# Antibody Fv variants against arginine–tRNA ligase

The target was arginine–tRNA ligase from the Terrabacteria group.

Target sequence: MQYAHARICSILRKAAAEAGIEDWEALSPDELAAKLNLDDAKLELLTHESELALMKAIDGFTDLVAGAARDRAPFRLTHYAQDLAGLFHSFYTNCRVLGEEAELTKARLALVDAARINLAQTLGLLGVSAPAVM

Starting Fv, with heavy chain (HC) and light chain (LC) each numbered sequentially: VH: QLQLQESGPGLVKPSETLTLTCTVSGGSIINSSYVWVWIRQPPGKGLEWIGHILYSGEAEYNPSLKSRVTVSVDTSKNQFSLKLNSVAATDTALYYCARQPMPKKFDGDEIWGQGTLVTVSS VL: QSALTQPASVSGSPGQSITISCTGTSSDPRDIDDVSWYQQHPGKAPELMIYKDSERPSGVSDRFSGSKSGNTASLTISGLQAEDEADYYCSSLIGLDTLVFGGGTKLTVL

Folding the sequences together gives this model.
Amino acid sequence: MQYAHARICSILRKAAAEAGIEDWEALSPDELAAKLNLDDAKLELLTHESELALMKAIDGFTDLVAGAARDRAPFRLTHYAQDLAGLFHSFYTNCRVLGEEAELTKARLALVDAARINLAQTLGLLGVSAPAVM
Amino acid sequence: QLQLQESGPGLVKPSETLTLTCTVSGGSIINSSYVWVWIRQPPGKGLEWIGHILYSGEAEYNPSLKSRVTVSVDTSKNQFSLKLNSVAATDTALYYCARQPMPKKFDGDEIWGQGTLVTVSS
Amino acid sequence: QSALTQPASVSGSPGQSITISCTGTSSDPRDIDDVSWYQQHPGKAPELMIYKDSERPSGVSDRFSGSKSGNTASLTISGLQAEDEADYYCSSLIGLDTLVFGGGTKLTVL
């Protein structure tokens, strides 16, 4: 999961470099996403089954966290993190992010960024809930 | 300056388990900027990535070896280790440990051990 | 079988430029990514020459250059010297978290 998060950050940096964004090496992932204007993305271009499955998992995050807190079941976050990583792996295996038509690349970068944010939030919650790794 | 040293048996019998250890000196294995890697090279042949591990214990493996391989880390000893089960003659190789940067900080700061030869023979 | 294809050997004369290719498989929809190049002299550990497709580590001669176009990476060595005679390996991230090496290329300096 940590390696996957780092890999996703690298994808955003590569996209920024190809777009000619100045000082892209010094920018945070959030700054990179902002400069790439990913909020304009045409998400309707995301039609592959692996894209739709990943989007559905991201959309379900808030309800999953609320349910896990209500039921005092933090292991649901661990299961979600594993599922999210697997869904991202399936998406990345089947769908080229960089080097596609510009609007499709932008839509896929928006999905990559949403997955990054969700994974970082999930890892943060697990770090508070499961200090045994420390 | 950080150094890596492989250690373990030079000879292992077929069907047994190979265990190698990489000792990190001159720096800490507890470092979120790097990943700890095992690579091997059969005599006269090319390099093969075996797998890697983060100091947290998160690991990934070459799919062709995944059923037989385990990588582990012992932060109290500043070491990481390779176990390869059910070895055969085709597992005879020079085994390297390495430190590679994490993808987001990929800056070319890569360090390799000297390698240790392991022969699988009865 | 490596997922990265390199020529088995290349040769050149001193002072010439040579290029070694590294191509991902056509059966994988994903392109190669974060390509590195390693030089290995006999009896020695591999040495990183190029990372992130085209970057040189500190201390590596600018005679070594890397590039990538589509699913093919290239290592170019200009001003070829006798000490450049070695085995050369590419590596790439394939998918999210898998690292793969090419089969290697033996460079002979004639």
């Amino acid at each position: 999961m940590q390696y996957a998060h780092a890999r996703i950050c690298s994808i955003l940096r590569k996209a920024a470099a190809e777009a000619g964004i100045e000082d892209w090496e010094a920018l945070s992932p959030d700054e990179l996403a902002a400069k790439l204007n990913l909020d304009d993305a045409k998400l309707e271009l995301l039609t592959h089954e692996s894209e739709l499955a990943l989007m559905k998992a991201i959309d379900g995050f808030t309800d999953l966290v609320a349910g896990a807190a209500r039921d005092r079941a933090p292991f649901r976050l661990t299961h979600y993190a594993q599922d999210l990583a697997g869904l991202f792996h399936s998406f990345y295996t089947n769908c080229r992010v960089l080097g596609e038509e510009a609007e499709l690349t932008k839509a896929r970068l928006a999905l990559v960024d949403a997955a990054r944010i969700n994974l970082a939030q999930t890892l943060g919650l697990l770090g508070v809930s499961a200090p045994a790794v420390m | 300056q950080l150094q890596l040293q492989e250690s373990g048996p030079g000879l292992v019998k077929p069907s047994e388990t190979l265990t190698l250890t990489c000792t990190v000196s001159g720096g800490s294995i507890i470092n979120s900027s790097y990943v700890w890697v095992w690579i091997r090279q059969p005599p006269g042949k090319g390099l093969e990535w075996i797998g890697h591990i983060l100091y947290s214990g998160e690991a990934e493996y070459n799919p062709s070896l995944k059923s037989r391989v385990t990588v582990s880390v012992d932060t109290s000893k500043n070491q990481f280790s390779l176990k390869l089960n059910s070895v055969a003659a085709t597992d005879t190789a020079l085994y390297y440990c390495a430190r590679q940067p994490m993808p987001k900080k990929f800056d070319g700061d890569e360090i390799w051990g000297q390698g240790t030869l392991v022969t699988v023979s009865s | 079988q490596s997922a990265l294809t390199q020529p088995a050997s290349v040769s050149g004369s001193p002072g010439q430029s040579i290029t070694i290719s590294c191509t991902g498989t056509s059966s994988d929809p994903r392109d190669i990514d974060d390509v590195s190049w390693y030089q290995q002299h006999p009896g020695k550990a591999p040495e990183l020459m190029i990372y992130k497709d085209s970057e040189r580590p500190s201390g590596v001669s600018d005679r070594f250059s890397g590039s990538k176009s589509g699913n093919t990476a290239s290592l170019t060595i200009s001003g070829l010297q006798a000490e450049d005679e070695a085995d050369y390996y590419c590596s790439s991230l394939i998918g999210l978290d898998t690292l793969v090496f090419g089969g290697g290329t033996k460079l002979t300096v004639l």

All structures and binding effects described here came from computation rather than experiment.

## 1. HC position 102

Histidine in place of HC Met102 gave a much lower predicted affinity than the starting Fv, which remained the template. The methionine, in CDR-H3, had packed against target Tyr3, whereas the mutant could not be placed reliably. A flexible, nonpolar side chain may have suited that ring better than a rigid, polar imidazole.

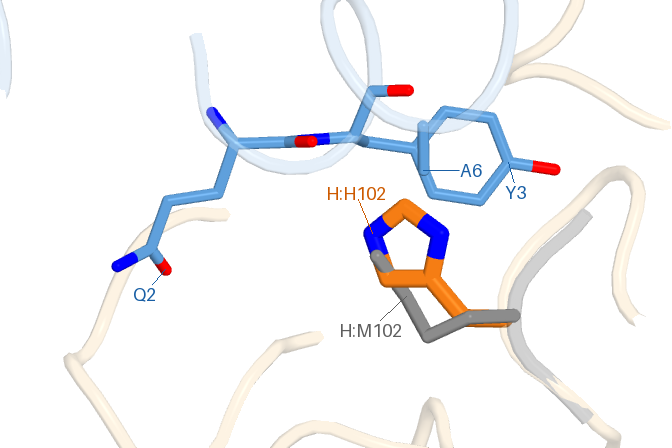
Histidine (orange) in place of HC Met102 (gray), overlaid on the template pose, with target Gln2, Tyr3 and Ala6 (blue). Each close-up shows one of several predicted models, with close polar atoms joined by dashes; the discussion ignores those that don't recur across predictions.

## 2. HC position 56, LC positions 33 and 96

This design combined phenylalanine in place of HC Ser56, glutamine in place of LC Asp33 and methionine in place of LC Leu96. Predicted affinity was far lower. Ser56 had hydrogen-bonded to target Gln2, Asp33 had formed salt bridges with target Arg7 and Lys14, and Leu96 had lain against target Ala4, Arg7, Phe88 and His89. No dependable complex emerged, and no single mutation could be blamed.

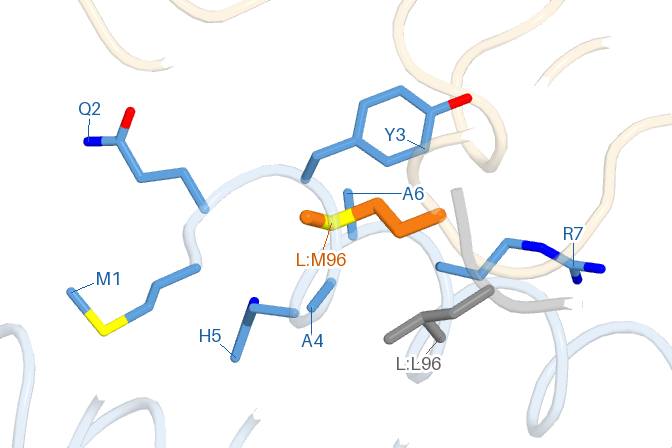
Methionine in place of LC Leu96, overlaid on the template pose near target Tyr3, Ala4 and Arg7.

## 3. LC position 30

With tyrosine in place of LC Arg30, predicted affinity was much lower. The CDR-L1 arginine had rested on target Tyr92 and Thr93. A stiff aromatic ring possibly fitted poorly there, although the mutant's pose was too uncertain to confirm this.

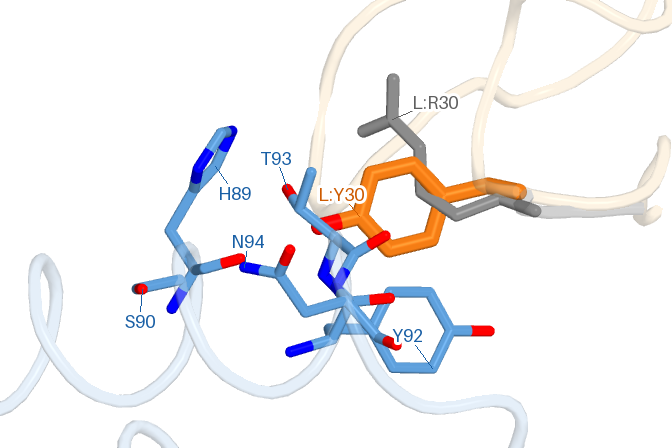
Tyrosine in place of LC Arg30, overlaid on the template pose near target Tyr92 and Thr93.

## 4. HC position 52, LC positions 95 and 96

Valine in place of HC His52, arginine in place of LC Gly95 and valine in place of LC Leu96 made predicted affinity far lower. His52 had contacted target Tyr3, and both CDR-L3 residues had made backbone hydrogen bonds to target Arg7. The new model was unreliable, but shorter valines may have lost packing, or replacing glycine may have strained the loop.

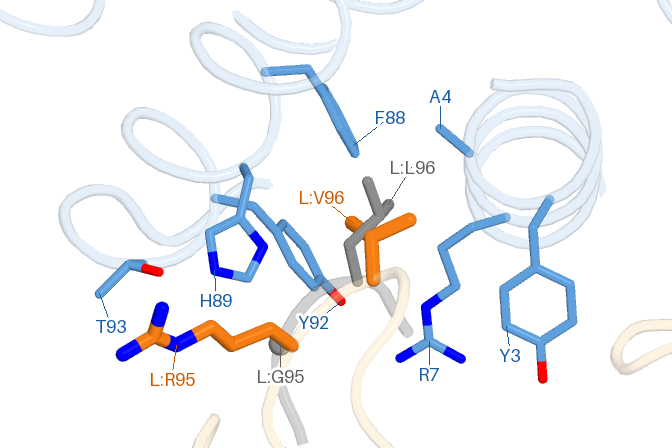
Arginine and valine in place of LC Gly95 and Leu96, with target Arg7, Phe88 and His89.

## 5. LC position 30

Glutamine in place of LC Arg30 gave a much higher predicted affinity, and this design became the template. Glutamine kept the packing on target Tyr92 and added hydrogen bonds to the target backbone at Tyr92, Cys95 and Val97. Neighbouring LC Pro29 gained contacts with target Thr93 and Asn94 and a backbone hydrogen bond to target Arg96. A compact amide, able to both donate and accept hydrogen bonds, probably matched this exposed backbone better than arginine or tyrosine.

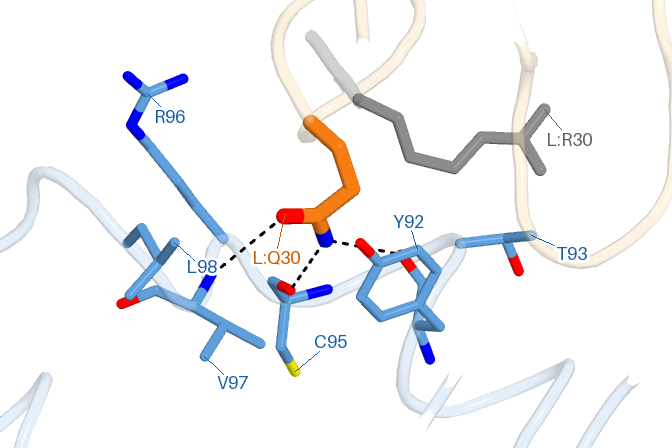
Glutamine in place of LC Arg30, with target Tyr92, Cys95 and Val97.

## 6. LC position 97

Tyrosine in place of LC Asp97 left predicted affinity far lower than the template's. The CDR-L3 aspartate had packed against target Tyr3. No trustworthy pose was obtained, so crowding by the larger ring was only a possible explanation.

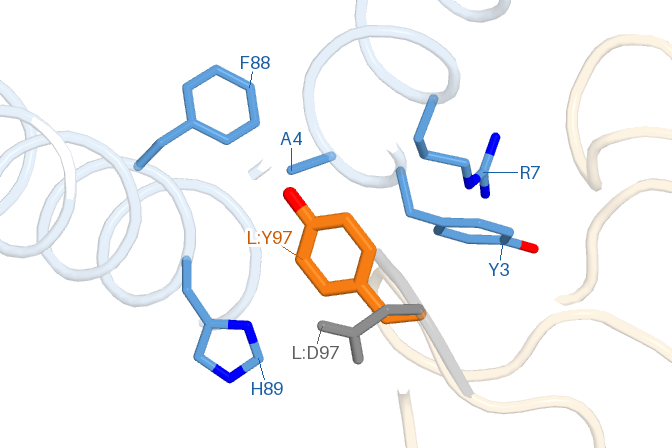
Tyrosine in place of LC Asp97, overlaid on the template pose near target Tyr3, Ala4 and Arg7.

## 7. HC positions 104 and 106, LC position 33

The mutations were arginine in place of HC Lys104, tyrosine in place of HC Phe106 and glycine in place of LC Asp33. Predicted affinity was much lower, and the binding mode was unresolved. Lys104 had only grazed the target, and Phe106 had made no lasting contact. Removing Asp33's salt bridges to target Arg7 and Lys14, with no side chain to compensate, was a plausible cause but was not isolated.

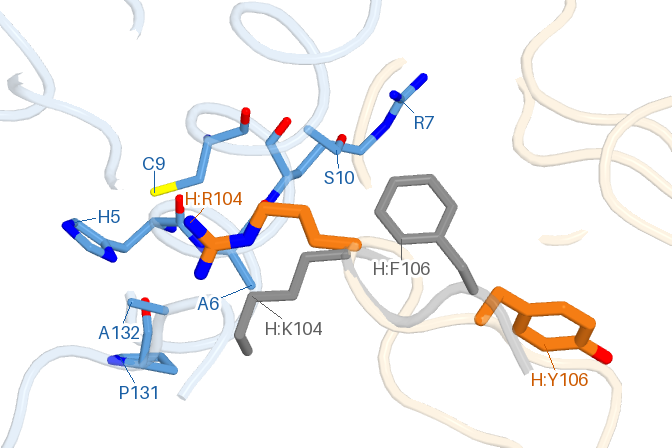
Arginine and tyrosine in place of HC Lys104 and Phe106, overlaid on the template pose near target Ala6 and Ser10.

## 8. HC positions 104 and 106, LC position 33

The mutations were isoleucine in place of HC Lys104, aspartate in place of HC Phe106 and tryptophan in place of LC Asp33. Predicted affinity was higher, and all three entered the template.

Where lysine had made glancing contact, Ile104 packed against target Ala6, Cys9, Ser10 and Pro131 through Met134. Asp106 gained a salt bridge to target Arg13. Trp33 traded the aspartate's salt bridges for broad contact with target Arg7, Ser10, Ile11, Lys14 and Leu98, while LC Leu93 lost its packing on target Arg7. Together, the added burial and new charge pair apparently outweighed the losses.

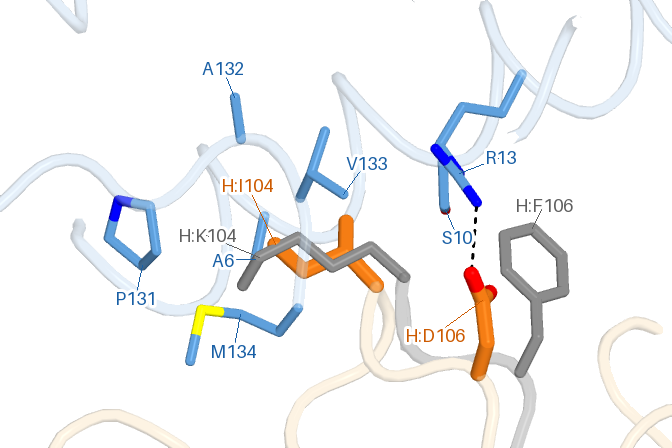
Isoleucine and aspartate in place of HC Lys104 and Phe106, with target Ala6, Ser10, Arg13 and Val133.

## 9. LC positions 29, 30 and 31

Tyrosine in place of LC Pro29, leucine in place of LC Gln30 and threonine in place of LC Asp31 produced a far lower predicted affinity. Positions 29 and 30 let go of the target segment from Tyr92 to Val97, and threonine could not replace the salt bridge to target Arg96. LC Ile32 and Trp33 gained contacts with target Tyr92, but these evidently did not compensate, and HC Asp106 also lost its salt bridge.

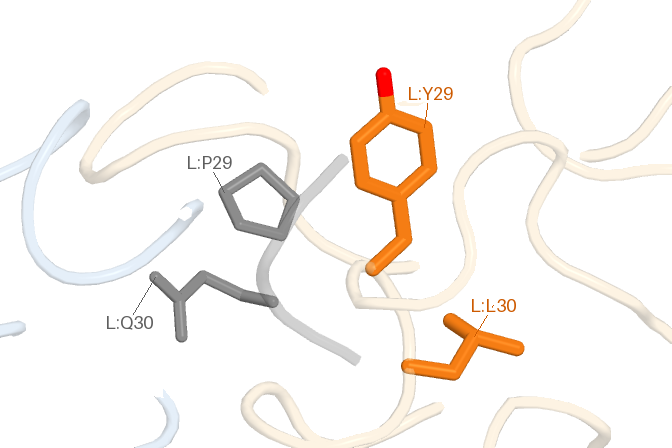
Tyrosine and leucine in place of LC Pro29 and Gln30, with the template overlaid on the new pose and no target residue near enough to draw.

## 10. HC positions 58, 105 and 106

With alanine in place of HC Glu58, tyrosine in place of HC Lys105 and tryptophan in place of HC Asp106, predicted affinity was much lower. Glu58 had hydrogen-bonded to the backbone of target Met1, Gln2 and Tyr3, Lys105 had touched target Met134, and Asp106 had paired with target Arg13. The complex could not be modelled confidently, but losing either carboxylate may have mattered.

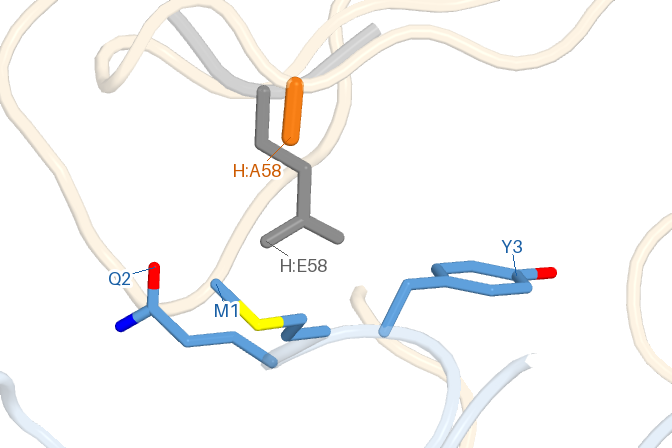
Alanine in place of HC Glu58, with target Met1, Gln2 and Tyr3.

## 11. HC position 104

Aspartate in place of HC Ile104 left predicted affinity about the same, and the template kept isoleucine. Aspartate still contacted target Ala6, Cys9 and Ser10, but no longer Pro131 through Met134. It also took over the salt bridge to target Arg13 from HC Asp106. Isoleucine's packing on the target's C-terminus therefore seemed dispensable.

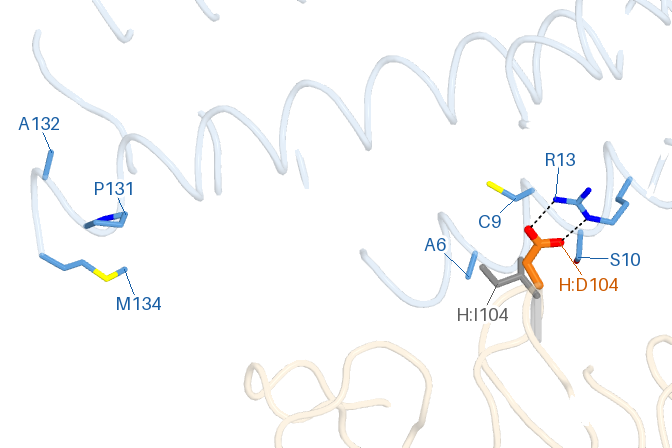
Aspartate in place of HC Ile104, with target Ala6, Cys9, Ser10 and Arg13.

## 12. HC position 102, LC positions 30 and 96

This design carried serine in place of HC Met102, methionine in place of LC Gln30 and valine in place of LC Leu96. Its predicted affinity was far lower. Serine no longer reached target Tyr3, and methionine made none of glutamine's hydrogen bonds. Valine touched target Ala4 and Phe88 but lost Arg7 and His89. Any of these losses could have contributed.

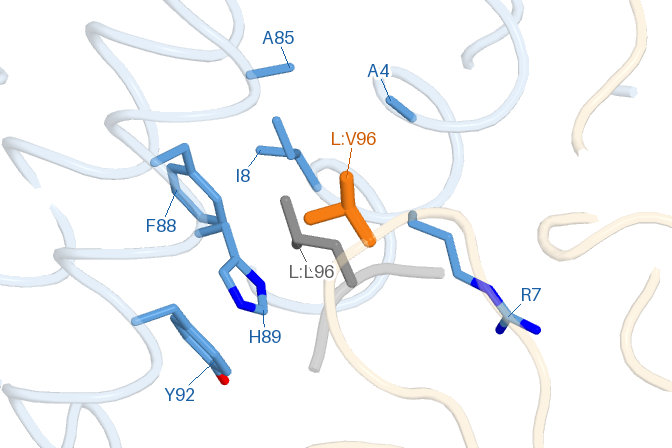
Valine in place of LC Leu96, with target Ala4, Arg7, Phe88 and His89.

## 13. HC position 56, LC positions 33 and 53

Threonine in place of HC Ser56, methionine in place of LC Trp33 and phenylalanine in place of LC Asp53 resulted in much lower predicted affinity. Threonine preserved the hydrogen bond to target Gln2, while Phe53 lost a marginal contact with target Lys14. The pose shifted, and Met33 lay on target His89 and Tyr92, away from tryptophan's site. The broad indole may have helped orient the Fv, although its replacement was not tested alone.

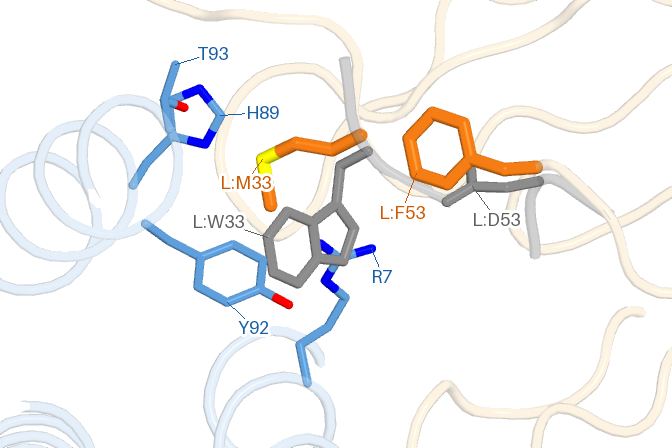
Methionine and phenylalanine in place of LC Trp33 and Asp53, with the template overlaid on the new pose near target His89 and Tyr92.

## 14. HC position 54, LC positions 30 and 93

For valine in place of HC Leu54, leucine in place of LC Gln30 and tryptophan in place of LC Leu93, predicted affinity was far lower. Leu54 had packed against target Gln2 and Tyr3, and Leu93 had brushed target Tyr3 and Arg7. No reliable pose was found. Leucine's inability to reproduce the hydrogen bonds of Gln30 was one likely factor.

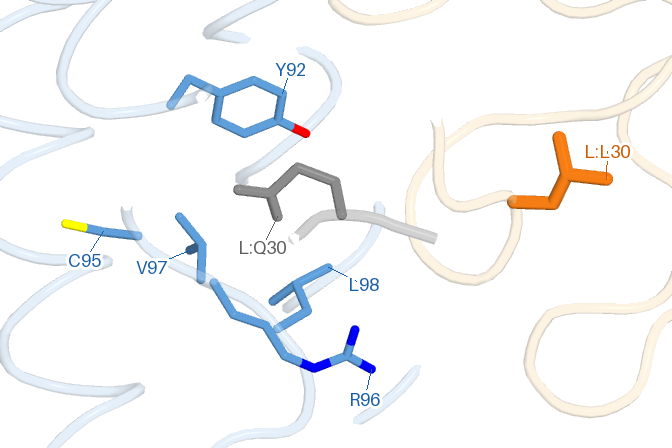
Leucine in place of LC Gln30, overlaid on the template pose near target Tyr92, Cys95 and Val97.

## 15. HC positions 33 and 104, LC position 31

Asparagine in place of HC Ser33, glutamine in place of HC Ile104 and proline in place of LC Asp31 gave a much lower predicted affinity. Asn33 lost a faint contact with target Met134, and Gln104 kept little of isoleucine's packing. The salt bridges from LC Asp31 to target Arg96 and from HC Asp106 to target Arg13 both disappeared. Since design 11 had tolerated reduced packing at HC 104, these charge pairs may have mattered more.

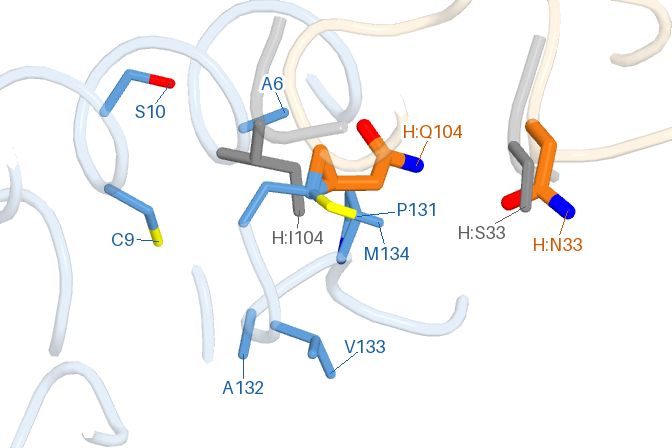
Asparagine and glutamine in place of HC Ser33 and Ile104, with target Ala6, Pro131 and Met134.

## 16. LC position 29

With glutamate in place of LC Pro29, predicted affinity was essentially unchanged, and the template retained proline. Glutamate kept the contacts with target Thr93, Asn94 and Arg96, lost Cys95 and added a main-chain hydrogen bond with Thr93. Gains and losses elsewhere appeared to cancel. This position probably acted largely through its backbone.

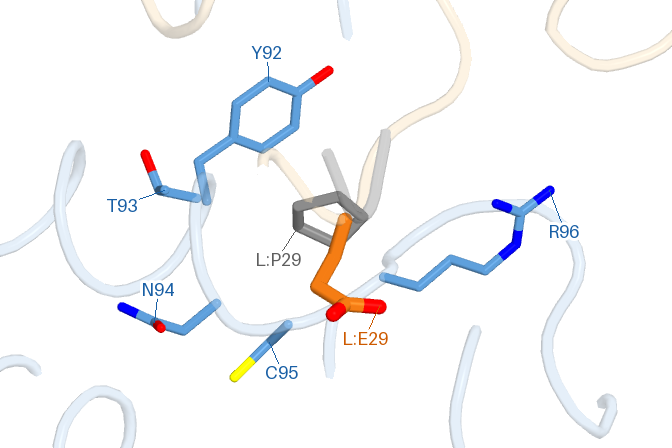
Glutamate in place of LC Pro29, with target Thr93, Asn94 and Arg96.

## 17. HC positions 104 and 106, LC position 55

Aspartate in place of HC Ile104, glutamate in place of HC Asp106 and lysine in place of LC Glu55 yielded a higher predicted affinity, and all were kept. Asp104 packed only on target Ala6. The longer Glu106 maintained the salt bridge to target Arg13 and reached target Trp24, although it approached the like charge of target Glu25. In CDR-L2, where glutamate had made no stable contact, Lys55 paired with that same Glu25. It may thereby have offset the repulsion, but the individual contributions were not separated.

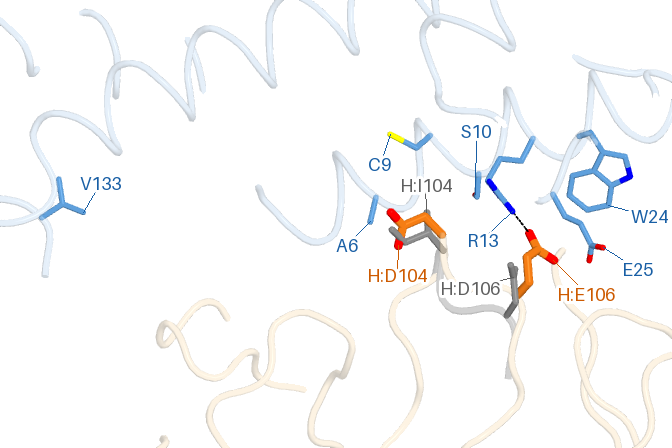
Aspartate and glutamate in place of HC Ile104 and Asp106, with target Ala6, Arg13, Trp24 and Glu25.

## Final design and target preferences

Design 17 was the best overall, with a confidently modelled interface and a far higher predicted affinity than the starting Fv. It carried HC Asp104 and Glu106 and LC Gln30, Trp33 and Lys55.

Final sequence: VH: QLQLQESGPGLVKPSETLTLTCTVSGGSIINSSYVWVWIRQPPGKGLEWIGHILYSGEAEYNPSLKSRVTVSVDTSKNQFSLKLNSVAATDTALYYCARQPMPDKEDGDEIWGQGTLVTVSS VL: QSALTQPASVSGSPGQSITISCTGTSSDPQDIWDVSWYQQHPGKAPELMIYKDSKRPSGVSDRFSGSKSGNTASLTISGLQAEDEADYYCSSLIGLDTLVFGGGTKLTVL

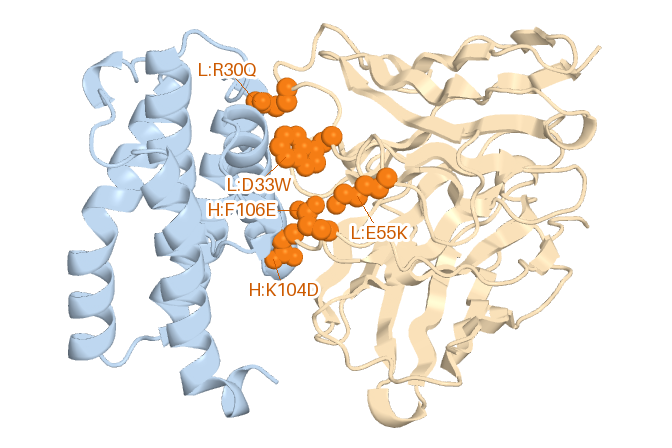
The final complex, with the target pale blue, the binder pale orange and side chains that differ from the start as orange spheres.

The predictions most clearly favored glutamine at LC 30, hydrogen-bonded to the target backbone at Tyr92, Cys95 and Val97. Within combined mutations, they also favored tryptophan at LC 33 along the target helix from Arg7 to Lys14, acidic residues at HC 106 and LC 31 facing target Arg13 and Arg96, and lysine at LC 55 facing target Glu25.

Around target Tyr3, the preferred designs retained HC Met102 and LC Asp97, with hydrogen bonds from HC Ser56 and Glu58 to the target's N-terminus and LC Leu96 against target Phe88 and His89. HC 104 accepted isoleucine or aspartate, and LC 29 proline or glutamate. The predictions disfavored histidine at HC 102, tyrosine at LC 30 or 97, and combinations that replaced LC Gln30 with a nonpolar residue or removed the acidic partners of target Arg13 and Arg96.